# Reading an antibody interface on a DUF1330 protein

The surface this antibody covers takes in one side of a helix, some nearby strand residues and the adjoining loops, a mix of hydrophobic, polar and charged groups. It belongs to a bacterial DUF1330 domain-containing protein, and the binder is an Fv made of heavy and light variable domains.

Target sequence: MAVYLIADVKVTDDAWISDYATNVHDIVHNHGGKYLSRSGNITTIEGEELGTTLLALLEFPSAEAVQAFVNDPAYAKYRQARQAGSISRFHIIDDTDAAGTIPYLPKG

Starting antibody: VH: EVKLVESGGGLVKPGGSLKLSCAASGFTFNDVAQSWVRQTADKRLEWVASINADGSTLYSGSVKGRFTISRDIARNILYLQMSSLRSEDTAMYYCARDLPFFRFMRYWGQGTLVTVSA VL: DVVVTQTPLSLPVSLGDQASISCRSSQSLVDSLGINNLEWYLQKPGQSPKLLIYKASKLASGVPDRFSGSGSGTDFTLKISRVEAEDLGVYYCFQRGETTHTFGGGTKLEIK

Computed backbone of the complex, before any changes:
Amino acid sequence: MAVYLIADVKVTDDAWISDYATNVHDIVHNHGGKYLSRSGNITTIEGEELGTTLLALLEFPSAEAVQAFVNDPAYAKYRQARQAGSISRFHIIDDTDAAGTIPYLPKG
Amino acid sequence: EVKLVESGGGLVKPGGSLKLSCAASGFTFNDVAQSWVRQTADKRLEWVASINADGSTLYSGSVKGRFTISRDIARNILYLQMSSLRSEDTAMYYCARDLPFFRFMRYWGQGTLVTVSA
Amino acid sequence: DVVVTQTPLSLPVSLGDQASISCRSSQSLVDSLGINNLEWYLQKPGQSPKLLIYKASKLASGVPDRFSGSGSGTDFTLKISRVEAEDLGVYYCFQRGETTHTFGGGTKLEIK
């Protein structure tokens, strides 16, 4: 079972990015997480543009692991710097299929 | 605070050589592309050379074969070795550094003046 | 080699006017990911150039929203919706290619 964290970060001040880029991925790893992507290469194929700067896609073993990462004291200064220098939207979604028709996903 | 400082400019005769340096300080992430950009007296900007994070290099056609961009990663210094200098190489030389994860010149130095004159 | 051509070379304005600067490339600037690799820089007197816009239309952090970039392929535009005194200087477009990068010739924005 996996949980995906979708991080949508609209940068308003870029002074925090270097420290965040250098250090946060190790904290994610310590909670069993990994980055699947961390990119500003966003191409809109259909619909309105997201109006954001960076997207990150992360995989964690559970929602509890995401919460432990978010609340980790080692992350706090990086989280606060990011929040001060961006408009961020962090969401999690599980690995289920609501319709139950995809054979390799559990029904949810 | 992040800072880029160029040095090594000066007066040189045509055919001569100079080596420019750009010392970077305050940066916590250094695996980024870095560039030299020059500005002539008429205010035109000309990209001169870049070195990418992977160490690959790019040169403008006007300097290829005469100039070499290089870096000392450990000391956080960018270099431009200039040889076979011509009067049209007279310019203010800026170093620039990309923002992490992005490809744009976010940080610039103040420039160092190179004058090529008989 | 990719050539980028800016027009106009000089743009006299009154404060509060809208300003528009064009950049035309000799080749398409769209990369394999569908991204337009065009940037806009402003250089104020006595200063180094400063990034305004990247990827044709994305504002750099700290740039006022009266600046906008548009265009795709070979034709690009920088607009200032209401010119302020701090906007005066020389504007340059810049293309990033696989082998070379090129600045436009510059557009001087000045008070008429």
């Amino acid at each position: 079972m996996a949980v995906y964290l979708i991080a949508d970060v609209k940068v308003t001040d870029d002074a925090w990015i270097s420290d965040y880029a250098t250090n946060v991925h190790d904290i994610v790893h310590n909670h069993g997480g990994k980055y699947l992507s961390r990119s500003g290469n966003i191409t809109t194929i259909e619909g309105e543009e997201l109006g954001t700067t960076l997207l990150a896609l992360l995989e964690f073993p559970s929602a509890e692991a995401v919460q432990a990462f978010v609340n980790d004291p080692a992350y706090a200064k990086y989280r606060q710097a990011r929040q001060a220098g961006s408009i961020s939207r962090f969401h999690i979604i599980d690995d289920t299929d609501a319709a139950g028709t995809i054979p390799y996903l559990p029904k949810g | 605070e992040v800072k880029l400082v160029e040095s090594g400019g000066g007066l040189v005769k045509p055919g001569g050589s100079l080596k420019l340096s750009c010392a970077a300080s305050g940066f916590t992430f250094n695996d980024v592309a870095q560039s030299w950009v020059r500005q002539t007296a008429d205010k035109r900007l000309e990209w001169v050379a870049s070195i990418n994070a992977d160490g690959s290099t790019l040169y403008s056609g006007s300097v290829k074969g005469r100039f070499t961009i290089s870096r000392d990663i450990a000391r956080n210094i960018l270099y431009l070795q200039m040889s076979s200098l011509r009067s049209e190489d007279t310019a203010m030389y800026y170093c620039a550094r990309d923002l992490p994860f992005f490809r744009f010149m976010r940080y610039w130095g103040q420039g160092t003046l190179v004058t090529v004159s008989a | 080699d990719v050539v980028v051509t800016q027009t106009p070379l000089s743009l006299p304005v009154s404060l509060g006017d809208q300003a528009s600067i064009s950049c035309r490339s000799s080749q398409s600037l769209v990369d394999s990911l569908g991204i337009n690799n065009l940037e806009w820089y402003l250089q104020k007197p006595g200063q180094s150039p400063k990034l305004l816009i990247y990827k044709a239309s994305k504002l750099a952090s700290g740039v006022p929203d009266r600046f906008s970039g548009s265009g795709s392929g070979t034709d690009f535009t920088l607009k200032i919706s209401r010119v302020e005194a701090e906007d005066l200087g020389v504007y340059y477009c810049f293309q990033r290619g696989e082998t070379t990068h090129t600045f436009g010739g510059g557009t001087k924005l000045e008070i008429k």

All structures and binding changes here are computed predictions, not experimental observations. Antibody residues carry H: for the heavy chain or L: for the light, numbered sequentially along each chain, while target residues have no prefix. Each variant is compared with the parent sequence, the best design up to that point.

## H:F29Y and H:L99F

H:Phe29 in CDR-H1 rests on Ser18 of the target helix, and H:Leu99 in CDR-H3 lies against Asp14. What happens when the first gains a hydroxyl and the second becomes aromatic?

The pair is predicted to diminish binding and is dropped. The variant cannot be placed reliably on the target. Either larger side chain might crowd the interface, but their effects cannot be separated.

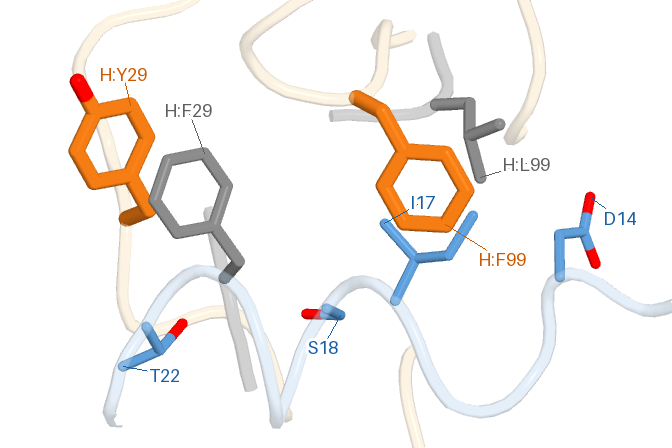
H:F29Y and H:L99F near Asp14, Ile17, Ser18 and Thr22, with old side chains gray, new ones orange and target residues blue. The close-ups each come from a single predicted structure, whose polar contacts are dashed; the discussion ignores those that don't recur across predictions.

## H:R106Y

H:Arg106 in CDR-H3 presses against Asp14 and forms a salt bridge with it. Can tyrosine take its place?

This swap is expected to reduce affinity, so arginine stays. No dependable pose emerges. Tyrosine is neutral, and losing the charge pairing with Asp14 is the likely cost.

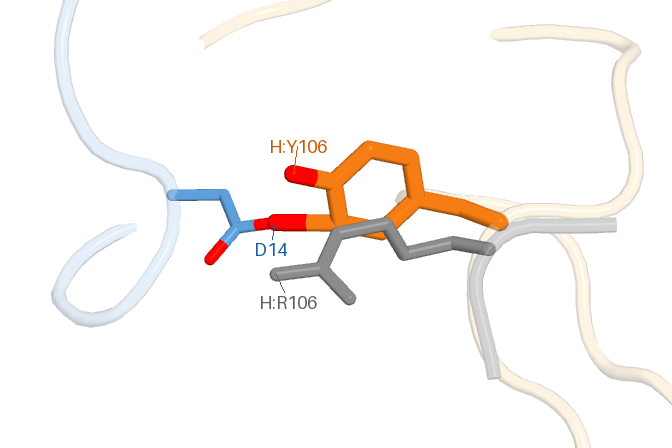
H:R106Y beside target Asp14.

## H:N30D

H:Asn30 in CDR-H1 has no lasting contact with the target. Does exchanging its amide for a carboxylate matter?

It does: the swap is predicted to boost binding and joins the parent sequence. H:Asp30 makes no consistent contact in this structure either, so the contacts leave the gain unexplained.

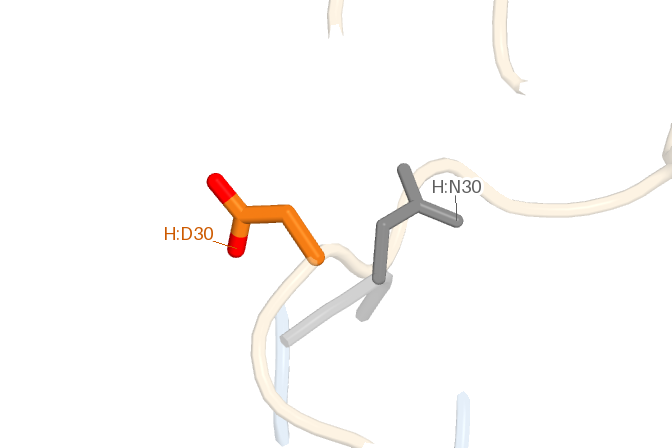
H:N30D with the old binder overlaid on the new pose and no target residue near enough to draw.

## L:V30L

L:Val30 in CDR-L1 makes no persistent contact with the target. What does a slightly longer hydrophobic side chain do here?

Predicted affinity is essentially unchanged, and valine is kept. L:Leu30 also fails to engage the target, which probably makes the extra carbon irrelevant.

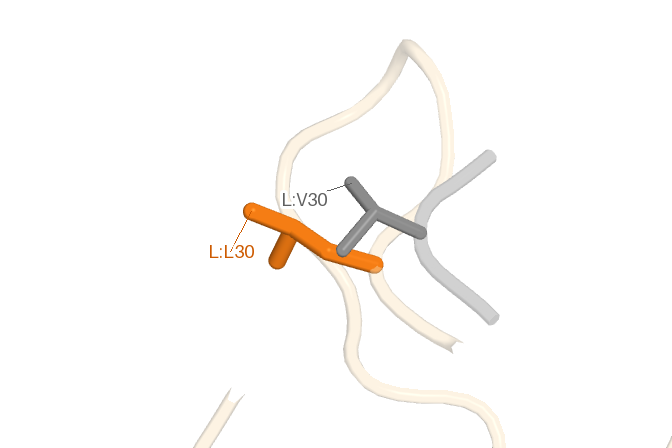
L:V30L, with no target residue close enough to appear.

## H:F27L and H:F102I

H:Phe27 in CDR-H1 only grazes Ser18, while H:Phe102 in CDR-H3 sits on strand residues Thr53 and Leu54. How does the design fare with both rings replaced by aliphatic groups?

Binding is expected to stay about level, and neither swap is adopted. Each new residue repeats its predecessor's contacts, and L:Ser61 now meets Thr12. Neither ring seems essential, although opposing effects could be cancelling.

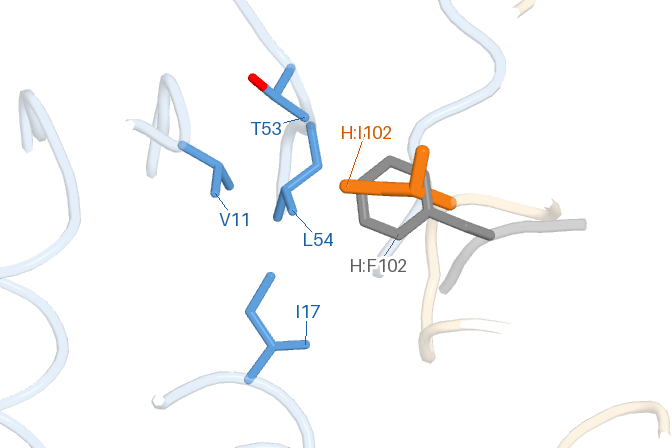
H:F102I among Val11, Ile17, Thr53 and Leu54.

## H:F27Y and H:L99P

H:Phe27 brushes Ser18, and H:Leu99 touches both Asp14 and Ile17 in the current parent sequence. What follows from tyrosine at the first position and proline at the second?

Together they are predicted to diminish binding sharply, and both are discarded. The complex has no trustworthy arrangement. Proline removes much of the leucine's packing surface and restricts the backbone, so it may distort CDR-H3, but the tyrosine could also contribute.

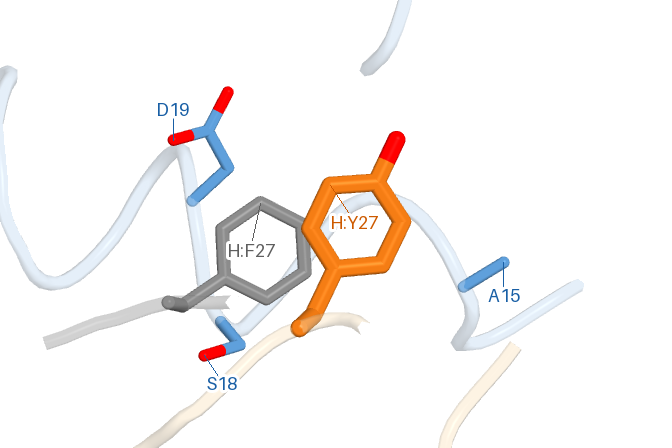
H:F27Y near Ala15, Ser18 and Asp19.

## H:T28S and H:F101M

H:Thr28 in CDR-H1 makes a backbone hydrogen bond to Thr22. H:Phe101 in CDR-H3 nestles among Ile17, Ala21, Arg38 and Leu54. Will serine and methionine serve in their places?

Affinity is expected to fall, leaving the parent sequence as it is. With no reliable pose, the cause is uncertain. Flexible methionine may fill the site less firmly, or serine may loosen CDR-H1.

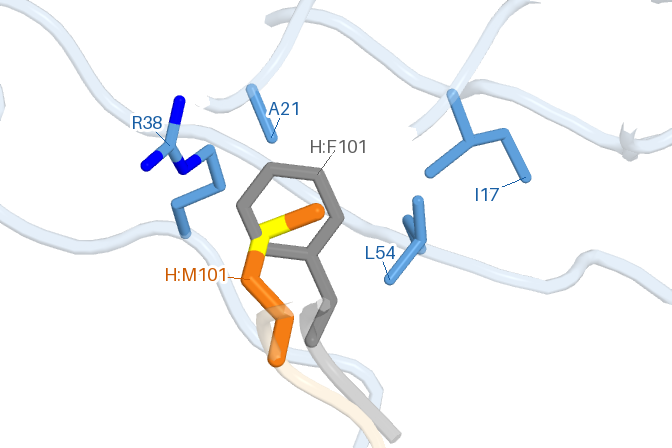
H:F101M surrounded by Ile17, Ala21, Arg38 and Leu54.

## H:F101L

H:Phe101 again starts out against Ile17, Ala21, Arg38 and Leu54. How does leucine alone compare?

Leucine is predicted to boost binding and is carried forward. It keeps Ala21, Arg38 and Leu54 but gives up Ile17. Since the gain comes without added contacts, a compact, branched hydrophobe may simply fit between helix and strands more comfortably than a ring.

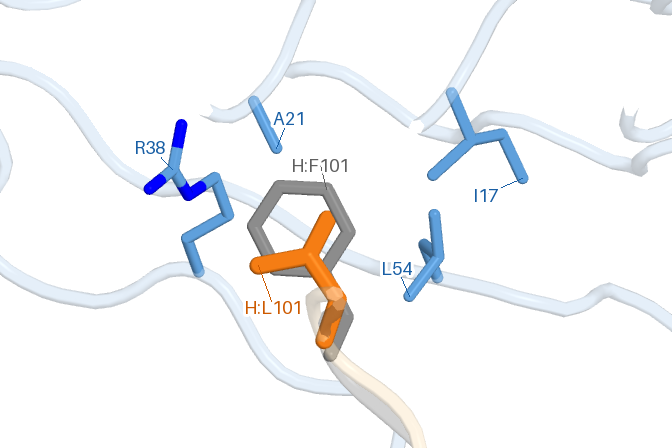
H:F101L with Ile17, Ala21, Arg38 and Leu54.

## L:K55T

L:Lys55 in CDR-L2 hydrogen-bonds to Asn41 and to the backbone of Gly40. Can threonine, another hydrogen-bond donor, do this job?

The swap is expected to reduce affinity greatly, so lysine remains. The antibody no longer settles into a credible pose. Threonine is uncharged and much shorter, and probably cannot reach these loop residues.

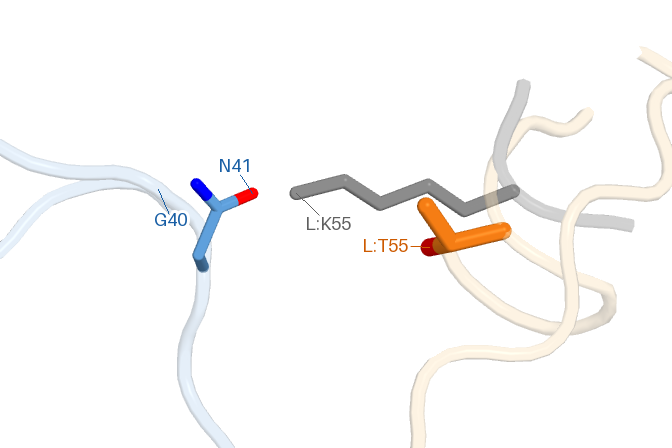
L:K55T opposite Gly40 and Asn41.

## H:L101K

H:Leu101 is tucked against Ala21, Arg38 and Leu54. What if it becomes lysine, with a long carbon chain and a charged tip?

Lysine is predicted to diminish binding severely and is rejected. No pose can be trusted, but the chemistry suggests a reason: the swap would put a positive charge in a largely hydrophobic site, beside the already positive Arg38.

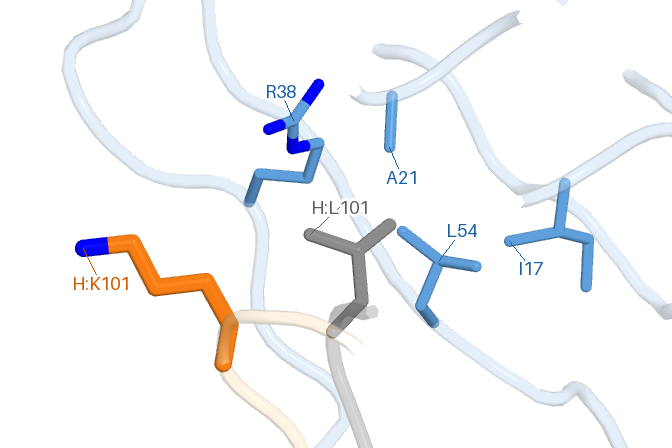
H:L101K amid Ile17, Ala21, Arg38 and Leu54.

## H:F102L and L:K58R

H:Phe102 now contacts Ile17, Thr53 and Leu54. L:Lys58 in CDR-L2, which forms a salt bridge with Glu49 in the starting design, only skims it here. What do leucine and arginine bring?

The combination is expected to enhance affinity, and both swaps enter the parent sequence. H:Leu102 retains Thr53 and Leu54 while releasing Ile17, and L:Arg58 hydrogen-bonds to the backbones of Gly40 and Ile42. L:Ser61 shifts from Asp14 to Val11 and Thr12. A better hydrophobic fit or the new bonds could be responsible, and this variant cannot say which.

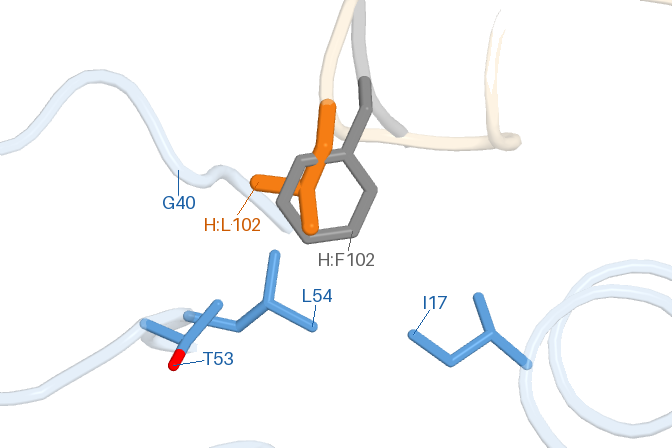
H:F102L near Ile17, Gly40, Thr53 and Leu54.

## H:L99V and L:I35N

H:Leu99 leans on Asp14, and L:Ile35 in CDR-L1 on Asn41. What comes of shortening the first and making the second polar?

Predicted binding is diminished, and neither swap is kept. H:Val99 touches Asp14 and Ile17, but L:Asn35 leaves Asn41 and merely brushes Ile42 and Thr43. L:Lys55 also loses its bond to Gly40. A looser hold on this loop may explain the decline, though the valine is not cleared.

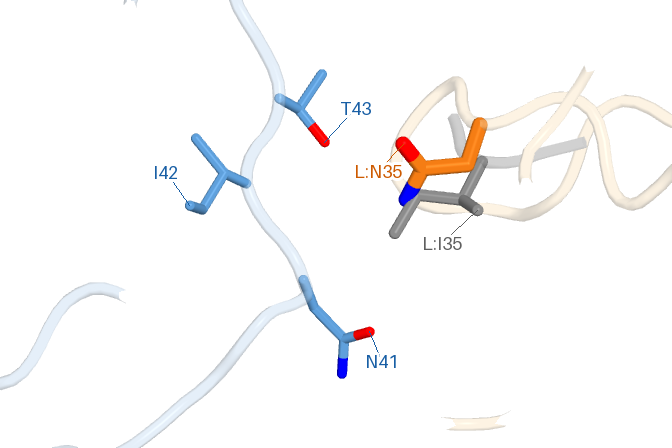
L:I35N alongside Asn41, Ile42 and Thr43.

## H:L102W and L:Y54F

H:Leu102 covers Thr53 and Leu54, while the framework residue L:Tyr54 has only a glancing contact with Thr53. How does the interface respond to tryptophan at the former and loss of the hydroxyl at the latter?

A large reduction in affinity is expected, and the parent sequence stands. The variant finds no convincing position on the target. Tryptophan may be too bulky for a site that accepts phenylalanine, isoleucine and leucine, although the missing hydroxyl could matter too.

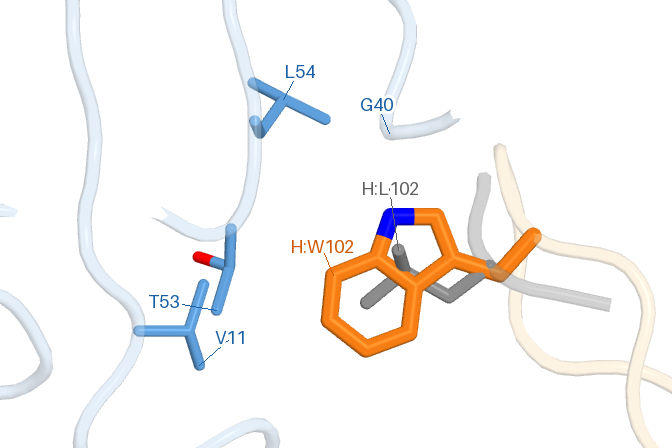
H:L102W with Val11, Gly40, Thr53 and Leu54.

## L:R58K

L:Arg58 bonds to the backbones of Gly40 and Ile42. What does a return to lysine do?

It makes little difference to predicted binding, and arginine is retained. L:Lys58 lacks those bonds and just grazes Thr52, so they appear to add little. Because this variant keeps H:Leu102, it points to H:F102L as the main source of that earlier pair's gain.

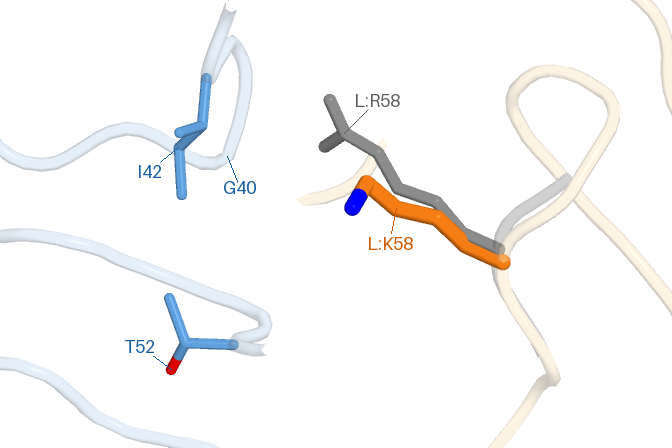
L:R58K near Gly40, Ile42 and Thr52.

## L:L33F and L:R58F

L:Leu33 in CDR-L1 makes a backbone hydrogen bond to Thr43, and L:Arg58 bonds to Gly40 and Ile42. What is the effect of phenylalanine at both positions?

These swaps are predicted to diminish binding greatly and are set aside. L:Phe33 keeps the backbone bond and adds packing on Thr43, whereas L:Phe58 only skims Thr52. H:Thr28 bonds to Thr22, and L:Ser61 trades Val11 for Asp13 and the Asp14 backbone. L:Lys55 loses its bond to Asn41. That loss, or the missing positive charge at L:58, may outweigh the new contacts, but neither swap is tested alone.

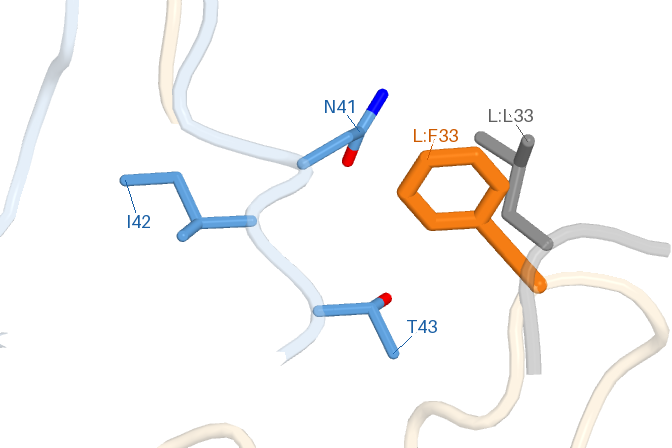
L:L33F beside Asn41, Ile42 and Thr43.

## H:P100M and H:R103N

In CDR-H3, H:Pro100 lies on Ser18, and H:Arg103 has no regular target contact. How do methionine and asparagine perform in their places?

The two are expected to enhance affinity and are both adopted. H:Met100 spans Ser18 and Ala21, while H:Asn103 still does not engage the target. H:Phe29 gains a backbone hydrogen bond to Thr22, H:Asp30 bonds to Ser18, and H:Leu101 reaches Ile17. The heavy chain may be seated more snugly on the helix, though the credit cannot be divided between the swaps.

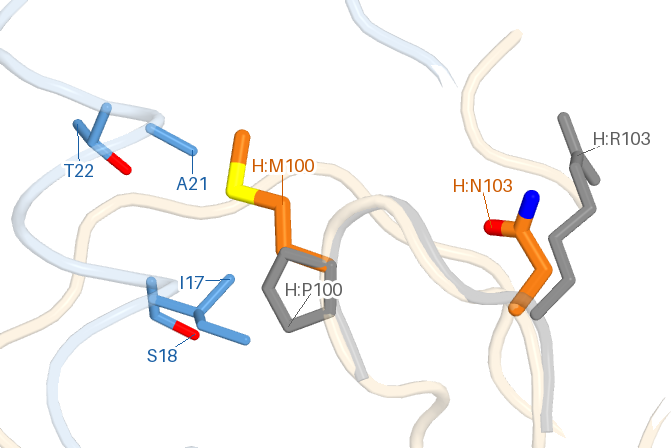
H:P100M and H:R103N with Ile17, Ser18, Ala21 and Thr22.

## The resulting design

The best design overall carries H:N30D, H:P100M, H:F101L, H:F102L, H:R103N and L:K58R. It is predicted to bind far better than the starting antibody, with moderate confidence in the modelled interface.

Final antibody: VH: EVKLVESGGGLVKPGGSLKLSCAASGFTFDDVAQSWVRQTADKRLEWVASINADGSTLYSGSVKGRFTISRDIARNILYLQMSSLRSEDTAMYYCARDLMLLNFMRYWGQGTLVTVSA VL: DVVVTQTPLSLPVSLGDQASISCRSSQSLVDSLGINNLEWYLQKPGQSPKLLIYKASRLASGVPDRFSGSGSGTDFTLKISRVEAEDLGVYYCFQRGETTHTFGGGTKLEIK

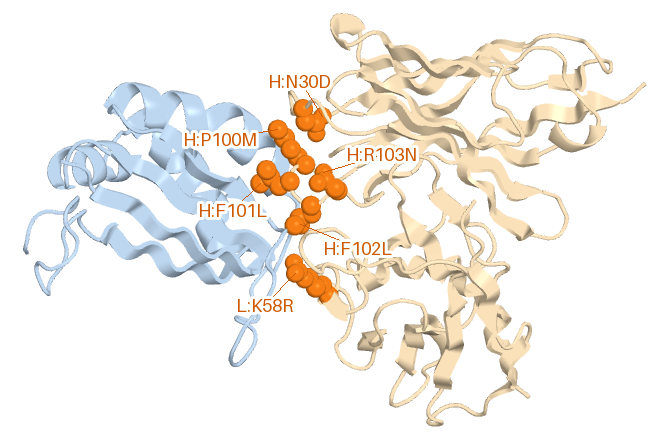
The whole final complex, with the target pale blue, the binder pale orange and side chains that differ from the start shown as orange spheres.

## What this target wants

The predictions favor medium-sized hydrophobic side chains at the tip of CDR-H3. Leucine suits H:101, among Ile17, Ala21, Arg38 and Leu54, and H:102, over Thr53 and Leu54. Along the helix, the best design also uses H:Met100, H:Phe29 and H:Asp30, with H:Leu99 against Asp14.

Around this core, they favor long, positive side chains: H:Arg106 to pair with Asp14, and L:Lys55 to reach Gly40 and Asn41. L:Ile35 and the L:Leu33 backbone help hold the same target loop, and either lysine or arginine serves at L:58.

The clearest things to avoid, according to the predictions, are lysine at H:101 and giving up L:Lys55 or H:Arg106. Tryptophan at H:102, replacements for H:Leu99, asparagine at L:35 and phenylalanine at L:33 or L:58 also warrant caution, although each appears only in paired swaps.